# Redesigning a minibinder against a Type I restriction endonuclease subunit S

The target is a Type I restriction endonuclease subunit S from Actinomycetota; the sequence may be one domain of it.

Target sequence: MVDYLDDYTYEGDYLLVAEDGENLRSRKNPIANAASGKFRVNNHAHVIAESEKCNLVFLRHLLNMTDISAYVTGSTQPKLSQSNLCAMKLPLPSMAEQNAIANVLSLFDRKIELNNQLNDYLLAA

Starting minibinder sequence: MEVEILANGKYVRIGDFYFRNKDYEPDEDAEDLERELKELSDRELFIFLLFRGFRLVTEEEVEE

In silico complex, binder last:
Amino acid sequence: MVDYLDDYTYEGDYLLVAEDGENLRSRKNPIANAASGKFRVNNHAHVIAESEKCNLVFLRHLLNMTDISAYVTGSTQPKLSQSNLCAMKLPLPSMAEQNAIANVLSLFDRKIELNNQLNDYLLAA
Amino acid sequence: MEVEILANGKYVRIGDFYFRNKDYEPDEDAEDLERELKELSDRELFIFLLFRGFRLVTEEEVEE
Repeated sequence: MVDYLDDYTYEGDYLLVAEDGENLRSRKNPIANAASGKFRVNNHAHVIAESEKCNLVFLRHLLNMTDISAYVTGSTQPKLSQSNLCAMKLPLPSMAEQNAIANVLSLFDRKIELNNQLNDYLLAA
Repeated sequence: MEVEILANGKYVRIGDFYFRNKDYEPDEDAEDLERELKELSDRELFIFLLFRGFRLVTEEEVEE
């Protein structure tokens, strides 16, 4: 697998975490987003692959609900460096716990996605 | 989901899941915990409890 930022450098399932921008402080939109399939990533996002210590679905929800302000630097241009991202002391329970929680949270995500698809259909009609 | 505070905040149940506060202090005010939990959506509950020091336990591990 090639981990480069070019035309389409990634294939598979990953988690993208914002590296910079006002959203790191405002949190108006999620800072961690799932990415699947074939894609490329610009230099404004960290790319995280699943590991033996971390379920990506769980981590996505964890990061999006976590106050990370202590790890964000810069006053006019907020940045979350790779070293600060790696230094985060997140409550990472056992993989069994992560998987159990992720399964529940995925059911909520699935219901929301189905409702959005239905709404899009009704609006197009 | 149904949310229940047990043993004055030492445990919290969310549906079929039970959580124990590993840092529970006998003088804690369960009223504050209850108020915070009421403001959260179902998906927020799990992550909130983890940050408050709660961890999953089985129903058999819940005392009282």

Every effect on binding described below comes from a computed interface score, and the structures are predicted models too; nothing here was measured in the lab.

## Helix 2 at position 50

The first mutant had valine in place of Leu50, on the binder's helix 2. It was predicted to bind far more tightly than the starting design, and it became the new parent. The starting design had no reliably placed complex, so there are no trustworthy earlier contacts to compare. In the mutant, Val50 lay against the target's Pro91. Valine is still nonpolar but smaller than leucine, which may suit this spot better, though the models can't show what the leucine was doing wrong.

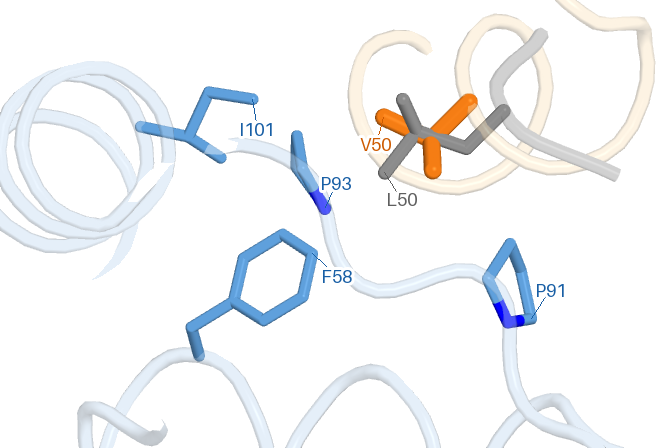
Close-up of valine in place of Leu50, with the old side chain in gray, the new one in orange and the target's residues, including Phe58, Pro91, Pro93 and Ile101, in blue. In every panel, a dashed line is a polar contact in that particular model; the text goes by what most predictions agree on, which may be fewer bonds.

## The start of helix 2, facing Phe108

Next came alanine in place of Arg43, near the start of helix 2. This substitution was predicted to impair binding severely, so the parent stayed as it was. Arg43 had rested against the target's Phe108 and Ile112. Ala43 still reached Phe108 but no longer met Ile112. Alanine is shorter and carries no charge, which probably matters, but the lost contact looks too modest to account for such a large drop.

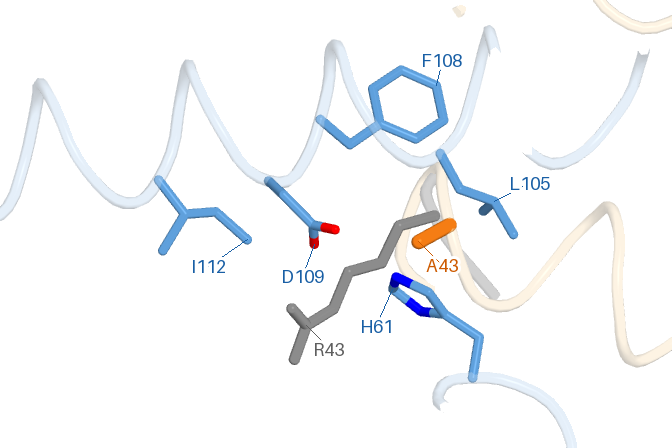
Close-up of alanine in place of Arg43, with the target's His61, Leu105, Phe108, Asp109 and Ile112.

A triple mutant followed: leucine in place of Phe17 on strand 3, lysine in place of Arg43, and lysine in place of Phe46 on helix 2. It scored far below the parent and was dropped. In the parent, Phe17 lay against the target's Val104, Arg43 against Phe108 and Ile112, and Phe46 against Ile101 and Val104. The mutant had no dependable placement on the target, so none of these contacts could be traced. A charged lysine in place of Phe46 is a likely problem beside nonpolar Ile101 and Val104, but with three substitutions made together the blame can't be assigned.

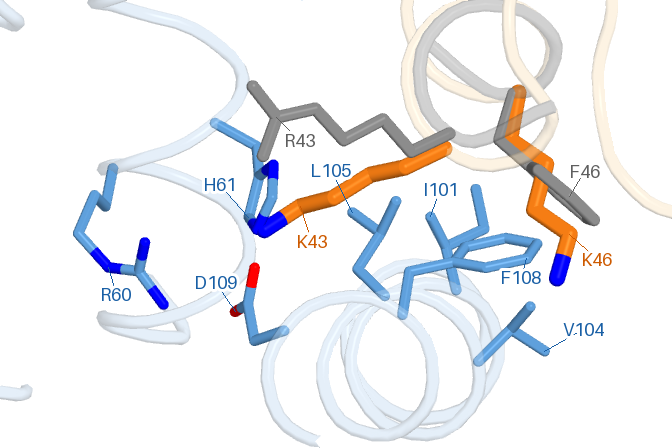
Close-up of lysine in place of Arg43 and of Phe46, with the mutant laid onto the parent's pose, near the target's His61, Ile101, Val104, Phe108 and Asp109.

The following mutant put tyrosine in place of Arg43. It was predicted to bind much more weakly, and the parent was kept. That is surprising from the contacts alone: Tyr43 still lay against the target's Phe108 and Ile112, also met His61, and formed a hydrogen bond to Asp109. Tyrosine swaps a positive charge for a neutral aromatic ring, but nothing in the modelled contacts explains the loss. It is a useful reminder that a richer set of contacts at one residue doesn't guarantee a better score.

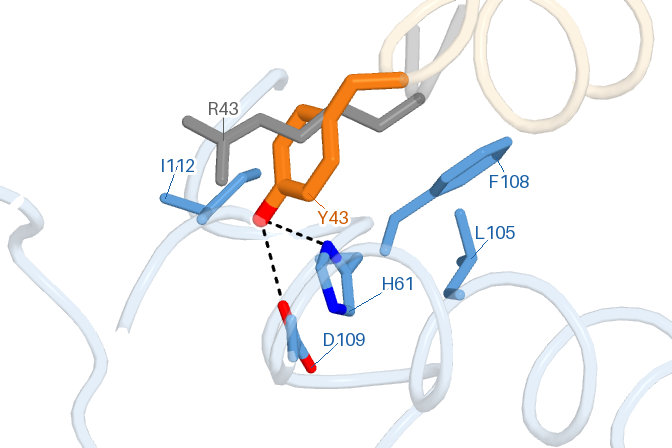
Close-up of tyrosine in place of Arg43, with the target's His61, Leu105, Phe108, Asp109 and Ile112.

## Helix 2, from Phe108 across to Met65

Isoleucine in place of Phe51, further along helix 2, was the next substitution. It was predicted to improve binding, and this mutant became the parent. Phe51 had touched the target's Leu62, Met65, Thr66 and Pro91; Ile51 kept Leu62 and Met65 and gave up the other two. Elsewhere, the binder's Phe19 now lay against the target's Ile101. A smaller nonpolar side chain seems sufficient for Leu62 and Met65, and the new contact at Phe19 may have helped.

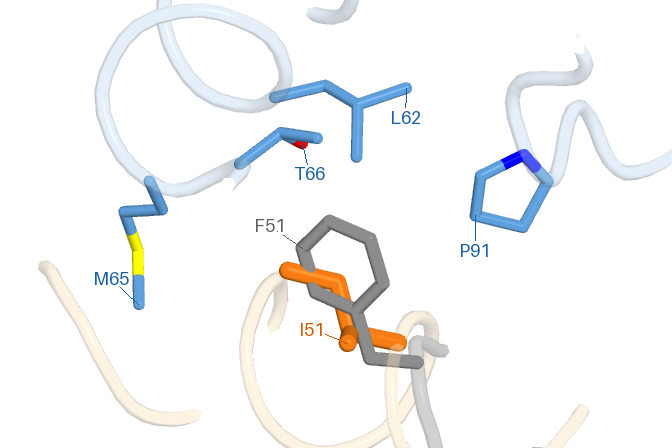
Close-up of isoleucine in place of Phe51, with the target's Leu62, Met65, Thr66 and Pro91.

With Ile51 now in the parent, a mutant was built with glycine in place of Asp42, the residue just before Arg43. It was predicted to impair binding, and it wasn't carried forward. Asp42 had rested against the target's Phe108, while Gly42 made only marginal contact with it. Glycine has no side chain to offer, so the loss of both contact surface and negative charge is a reasonable explanation.

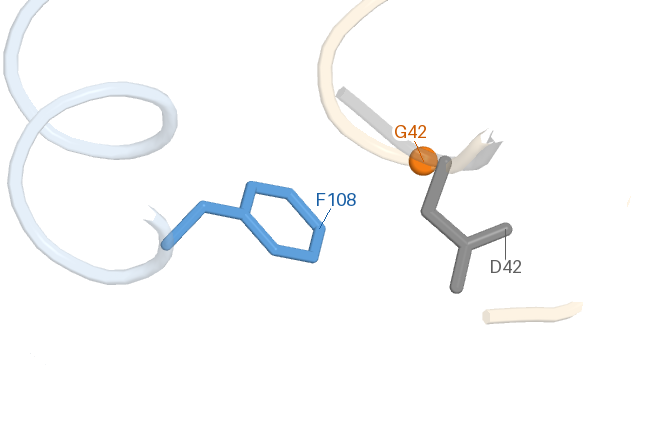
Close-up of glycine in place of Asp42, with the target's Phe108.

Valine in place of Phe48, also on helix 2, came next. The mutant scored far below the parent, which remained unchanged. Phe48 had only grazed the target's Met65, and with Val48 the model no longer gave a trustworthy placement of the binder. Valine is much smaller than phenylalanine, but such a slight contact can't explain so large a loss. Phe48 may matter more within the binder than at the interface, although the contacts don't show that.

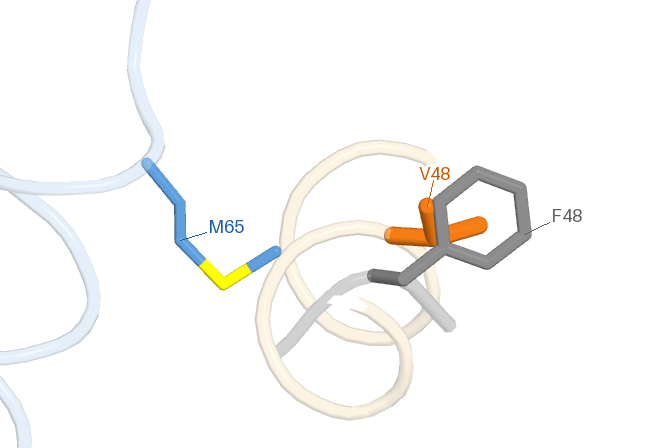
Close-up of valine in place of Phe48, with the mutant laid onto the parent's pose, near the target's Met65.

## Strand 4 and its neighbours on helix 2

The same kind of substitution was then made on strand 4, with valine in place of Phe54. It was predicted to be highly damaging, and the parent stayed. Phe54 had made only a glancing contact with the target's Glu97, and the mutant again lacked a dependable pose. As at position 48, a bulky aromatic was replaced by a small side chain, and the direct contact with the target was too slight to account for the result.

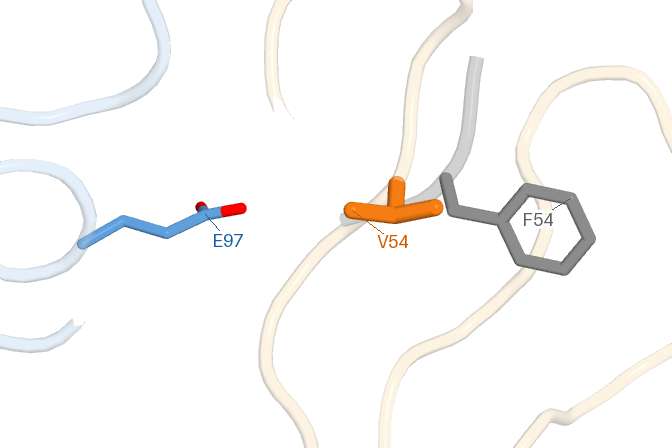
Close-up of valine in place of Phe54, with the mutant laid onto the parent's pose, near the target's Glu97.

Another triple mutant combined aspartate in place of Arg43, lysine in place of Glu44 and tyrosine in place of Phe46, all on helix 2. Together they were predicted to be tolerated, scoring about level with the parent, which was retained. Arg43 had lain against the target's Phe108 and Ile112 and formed a salt bridge with Asp109. Asp43 kept only Phe108, as expected for a shorter side chain with the wrong charge to pair with Asp109. Lys44 lay against Met65 just as Glu44 had, and Tyr46 kept the contacts with Ile101 and Val104, probably because it is still aromatic. The binder's Phe17 also gained contact with Ala100. The near-even score belongs to the set, and individual effects may have cancelled out.

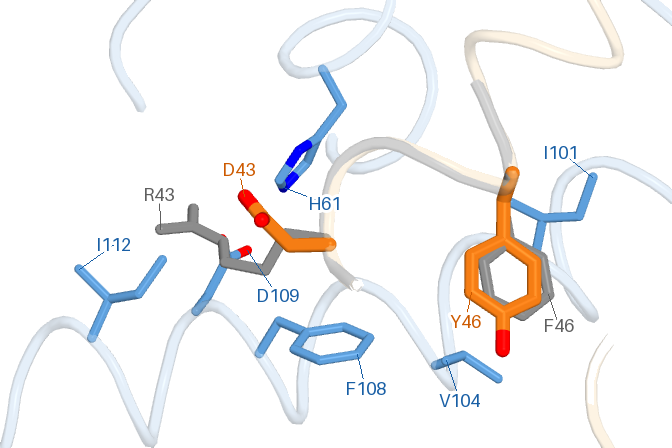
Close-up of aspartate in place of Arg43 and tyrosine in place of Phe46, with the target's His61, Ile101, Val104, Phe108, Asp109 and Ile112.

The next mutant had arginine in place of Val50, tyrosine in place of Arg55 and histidine in place of Leu56, the last two on strand 4. It was predicted to bind far more weakly, and the parent was kept. The binder also settled into a different pose. In the parent, Val50 met the target's Phe58 and Pro91, Arg55 met Pro93 and Glu97, and Leu56 lay against Glu97 and Ile101 while its backbone hydrogen-bonded to Glu97.

In the new pose, Arg50 hydrogen-bonded to His61 and lay against Met65 and Leu105. Tyr55 sat by Met65, Thr66 and Asp67. His56 touched Thr66, Leu90 and Pro91, and its backbone hydrogen-bonded to the backbones of Met65 and Asp67. Bringing a large charged side chain to a position that had faced Phe58 and Pro91 could have favored the shift, but the three substitutions can't be separated.

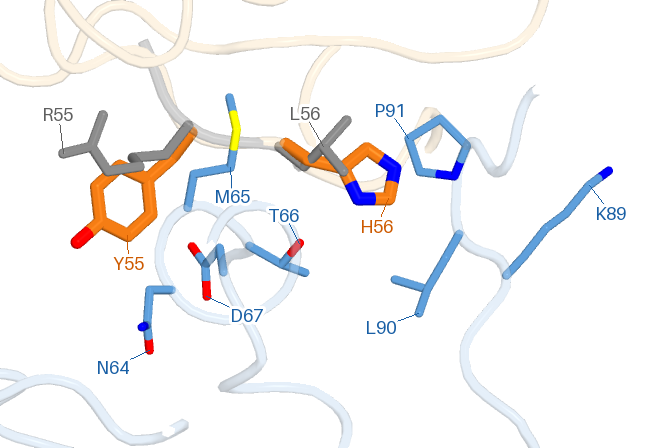
Close-up of histidine in place of Leu56 and tyrosine in place of Arg55, with the old binder laid onto the new pose, near the target's Met65, Thr66, Asp67, Leu90 and Pro91.

## The loop after strand 4, and helix 2 again

Threonine in place of Val57, in the loop after strand 4, gave the next mutant. It was predicted to make essentially no difference, and the parent was unchanged. Neither Val57 nor Thr57 had a lasting contact with the target. That fits the flat result: a more polar side chain here has little at the interface to help or disturb.

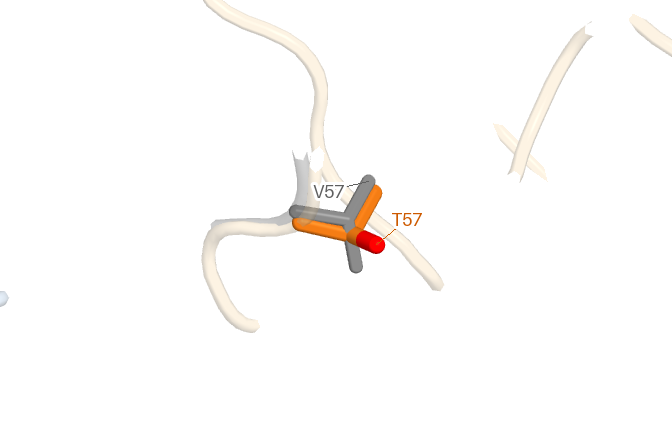
Close-up of threonine in place of Val57, where no target residue is close enough to be drawn.

Position 42 was then revisited, with glutamate in place of Asp42. This mutant scored about the same as the parent, which stayed in place. Both side chains rested against the target's Phe108. Glutamate is slightly longer but keeps the negative charge, so the similar score is unsurprising.

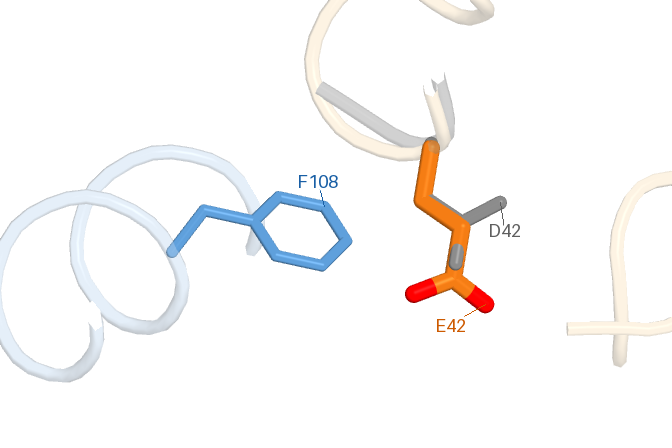
Close-up of glutamate in place of Asp42, with the target's Phe108.

Back at position 50, a mutant had tyrosine in place of Val50. It was predicted to impair binding severely and was not adopted. Locally, Tyr50 gained contacts: it kept the target's Phe58 and Pro91, added Pro93, and hydrogen-bonded to the backbone of Pro91. Elsewhere, the binder's Phe19 and Phe46 both lost Ile101, and Arg55 lost Glu97. Tyrosine's bulk probably came at the expense of those neighbouring contacts.

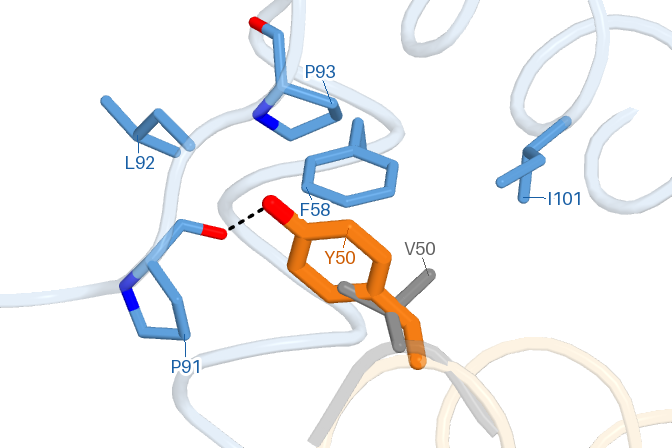
Close-up of tyrosine in place of Val50, with the target's Phe58, Pro91, Leu92, Pro93 and Ile101.

The next triple mutant had leucine in place of Lys22, in a loop, plus aspartate in place of Arg43 and lysine in place of Glu44. It was predicted to bind more tightly than the parent and replaced it. At the interface, Arg43 had met Phe108 and Ile112 and paired with Asp109, whereas Asp43 kept only Phe108. Lys44 held on to Met65 as Glu44 had. Residue 22 had no steady contact with the target before or after.

The contacts therefore don't explain the gain. The earlier mutant with Asp43 and Lys44 had Tyr46 and lacked Leu22, so comparing the two can't show which difference mattered.

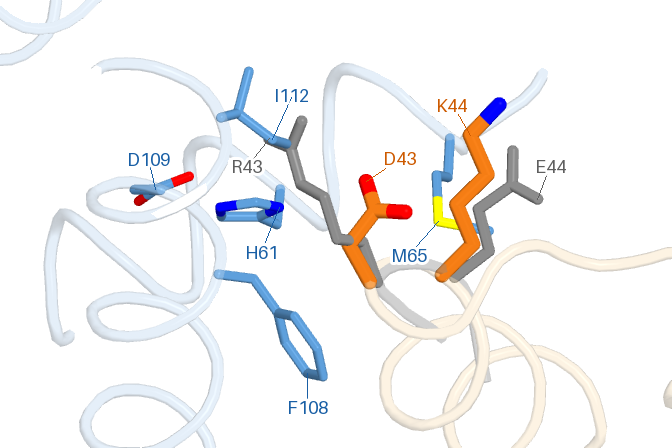
Close-up of aspartate in place of Arg43 and lysine in place of Glu44, with the target's His61, Met65, Phe108, Asp109 and Ile112.

## The chain ends, strand 3 and the start of helix 2

On this newer parent, serine took the place of Glu64, the binder's last residue. The substitution was predicted to be neutral, so the parent remained. Neither side chain kept a steady contact with the target, and losing a negative charge out here apparently cost nothing.

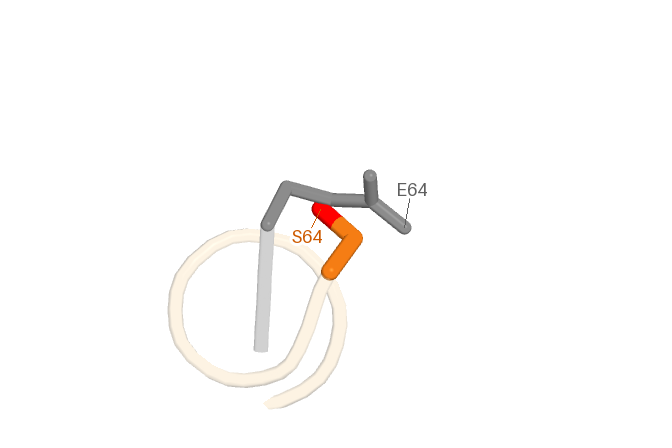
Close-up of serine in place of Glu64, where no target residue is close enough to be drawn.

A further triple mutant had leucine in place of Met1, glycine in place of Phe17 and glutamate in place of Leu56. It scored far below the parent and was rejected. Leu1 still lay against the target's Phe108, as Met1 had. Gly17 lost the contact that Phe17 made with Val104. Glu56 kept its backbone hydrogen bond to Glu97 and stayed against that residue, but lost Ile101 and brought a second negative charge close to Glu97.

Nearby, Phe19 lost Ile101, and Arg55 moved from Glu97 to Pro93. Like charges at position 56 and a missing aromatic at position 17 are both plausible causes, but the mutant doesn't separate them.

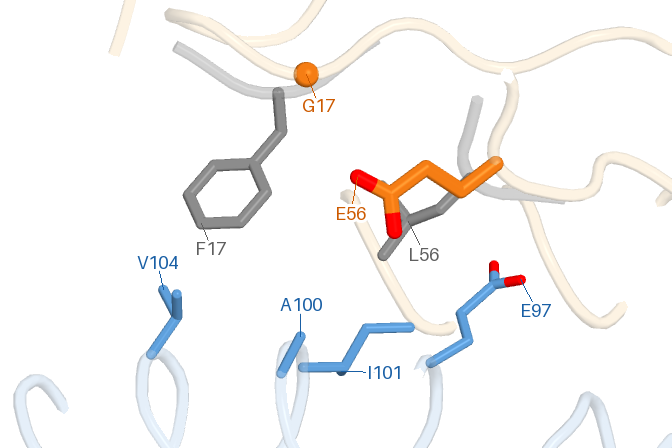
Close-up of glutamate in place of Leu56 and glycine in place of Phe17, with the target's Glu97, Ala100, Ile101 and Val104.

Aspartate in place of Glu25, in a loop, was tried next. The mutant was predicted to bind about as well as the parent, which was left unchanged. Residue 25 had no steady contact with the target in either model, and the charge was the same, so there was little reason for the score to move.

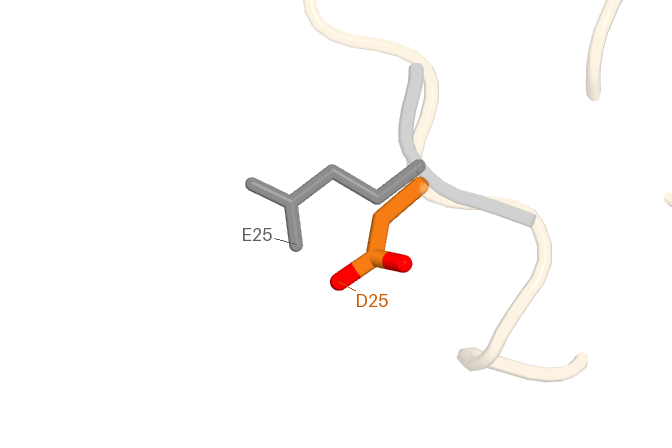
Close-up of aspartate in place of Glu25, where no target residue is close enough to be drawn.

Another mutant put tyrosine in place of Asp43. It was predicted to bind more weakly, and the parent was kept. Both Asp43 and Tyr43 lay against the target's Phe108, so the contacts offer no clear explanation. The substitution does remove a negative charge, which may be part of it.

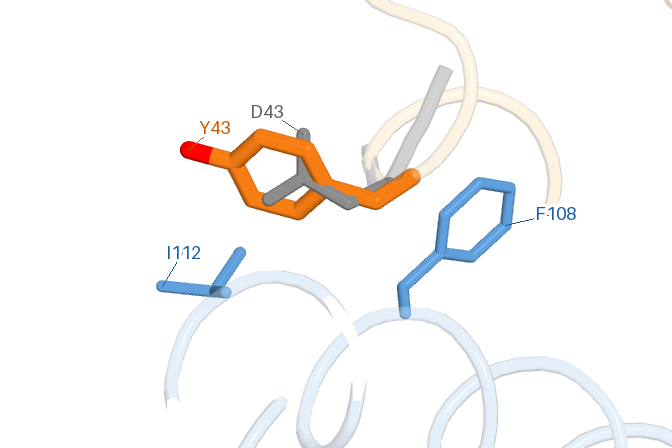
Close-up of tyrosine in place of Asp43, with the target's Phe108 and Ile112.

That left the mutant with Leu22, Asp43 and Lys44, built on Val50 and Ile51, as the best design overall. It is predicted to bind far more tightly than the starting design, and its modelled placement is confident.

Final minibinder sequence: MEVEILANGKYVRIGDFYFRNLDYEPDEDAEDLERELKELSDDKLFIFLVIRGFRLVTEEEVEE

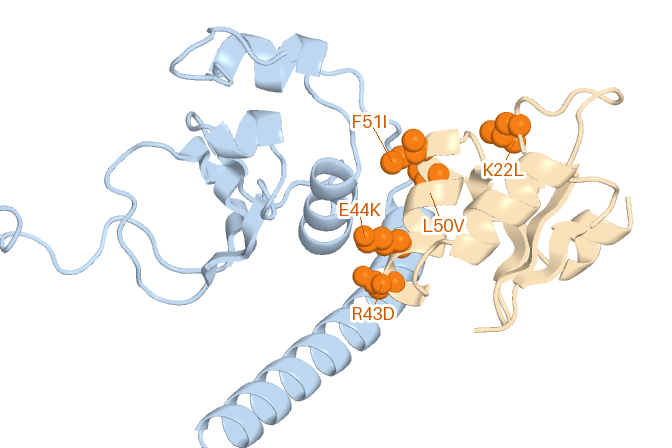
The whole final complex, with the target in pale blue, the binder in pale orange, and the side chains that differ from the starting design as orange spheres.

## What this target wants from a binder

The predictions favor a largely nonpolar helix 2, supported by strands 3 and 4, against the target's helices and its Pro91 loop. At position 50, that means a compact nonpolar side chain: valine scored well above leucine, while tyrosine was strongly disfavored. Arginine also appeared in a failed mutant, but alongside other substitutions. At position 51, isoleucine was preferred to phenylalanine and still covered Leu62 and Met65. Ile47 was never varied, but in the final model it touches Phe58, His61, Leu62, Met65 and Leu105, so it is sensible to keep it nonpolar.

Position 46 appears to suit an aromatic side chain facing Ile101 and Val104. Tyrosine was tolerated there as part of a set, whereas lysine appeared in a set that lost its pose. Phe17 is best kept for similar reasons, with the caveat that its replacements were only tested alongside others. Phe48 and Phe54 barely met the target, yet valine at either was predicted to be very damaging, so a weak contact doesn't mean a residue is expendable.

Near Phe108, an acidic residue at position 42 is favored: aspartate and glutamate scored alike, and glycine was worse. Position 43 is harder to read. Arginine worked in the earlier parent and aspartate in the final design, but alanine and tyrosine scored poorly. The benefit of aspartate was never isolated from its companions. The same caution applies to Lys44 and Leu22.

On strand 4, the predictions favor keeping Leu56 against Ile101 and Arg55 near the acidic Glu97. Adding another acid beside Glu97 looks unwise, though that too was tested only in combination. Positions 25, 57 and 64 had no steady contact with the target, and the single substitutions tried there made no real difference, so they are poor places to look for tighter predicted binding.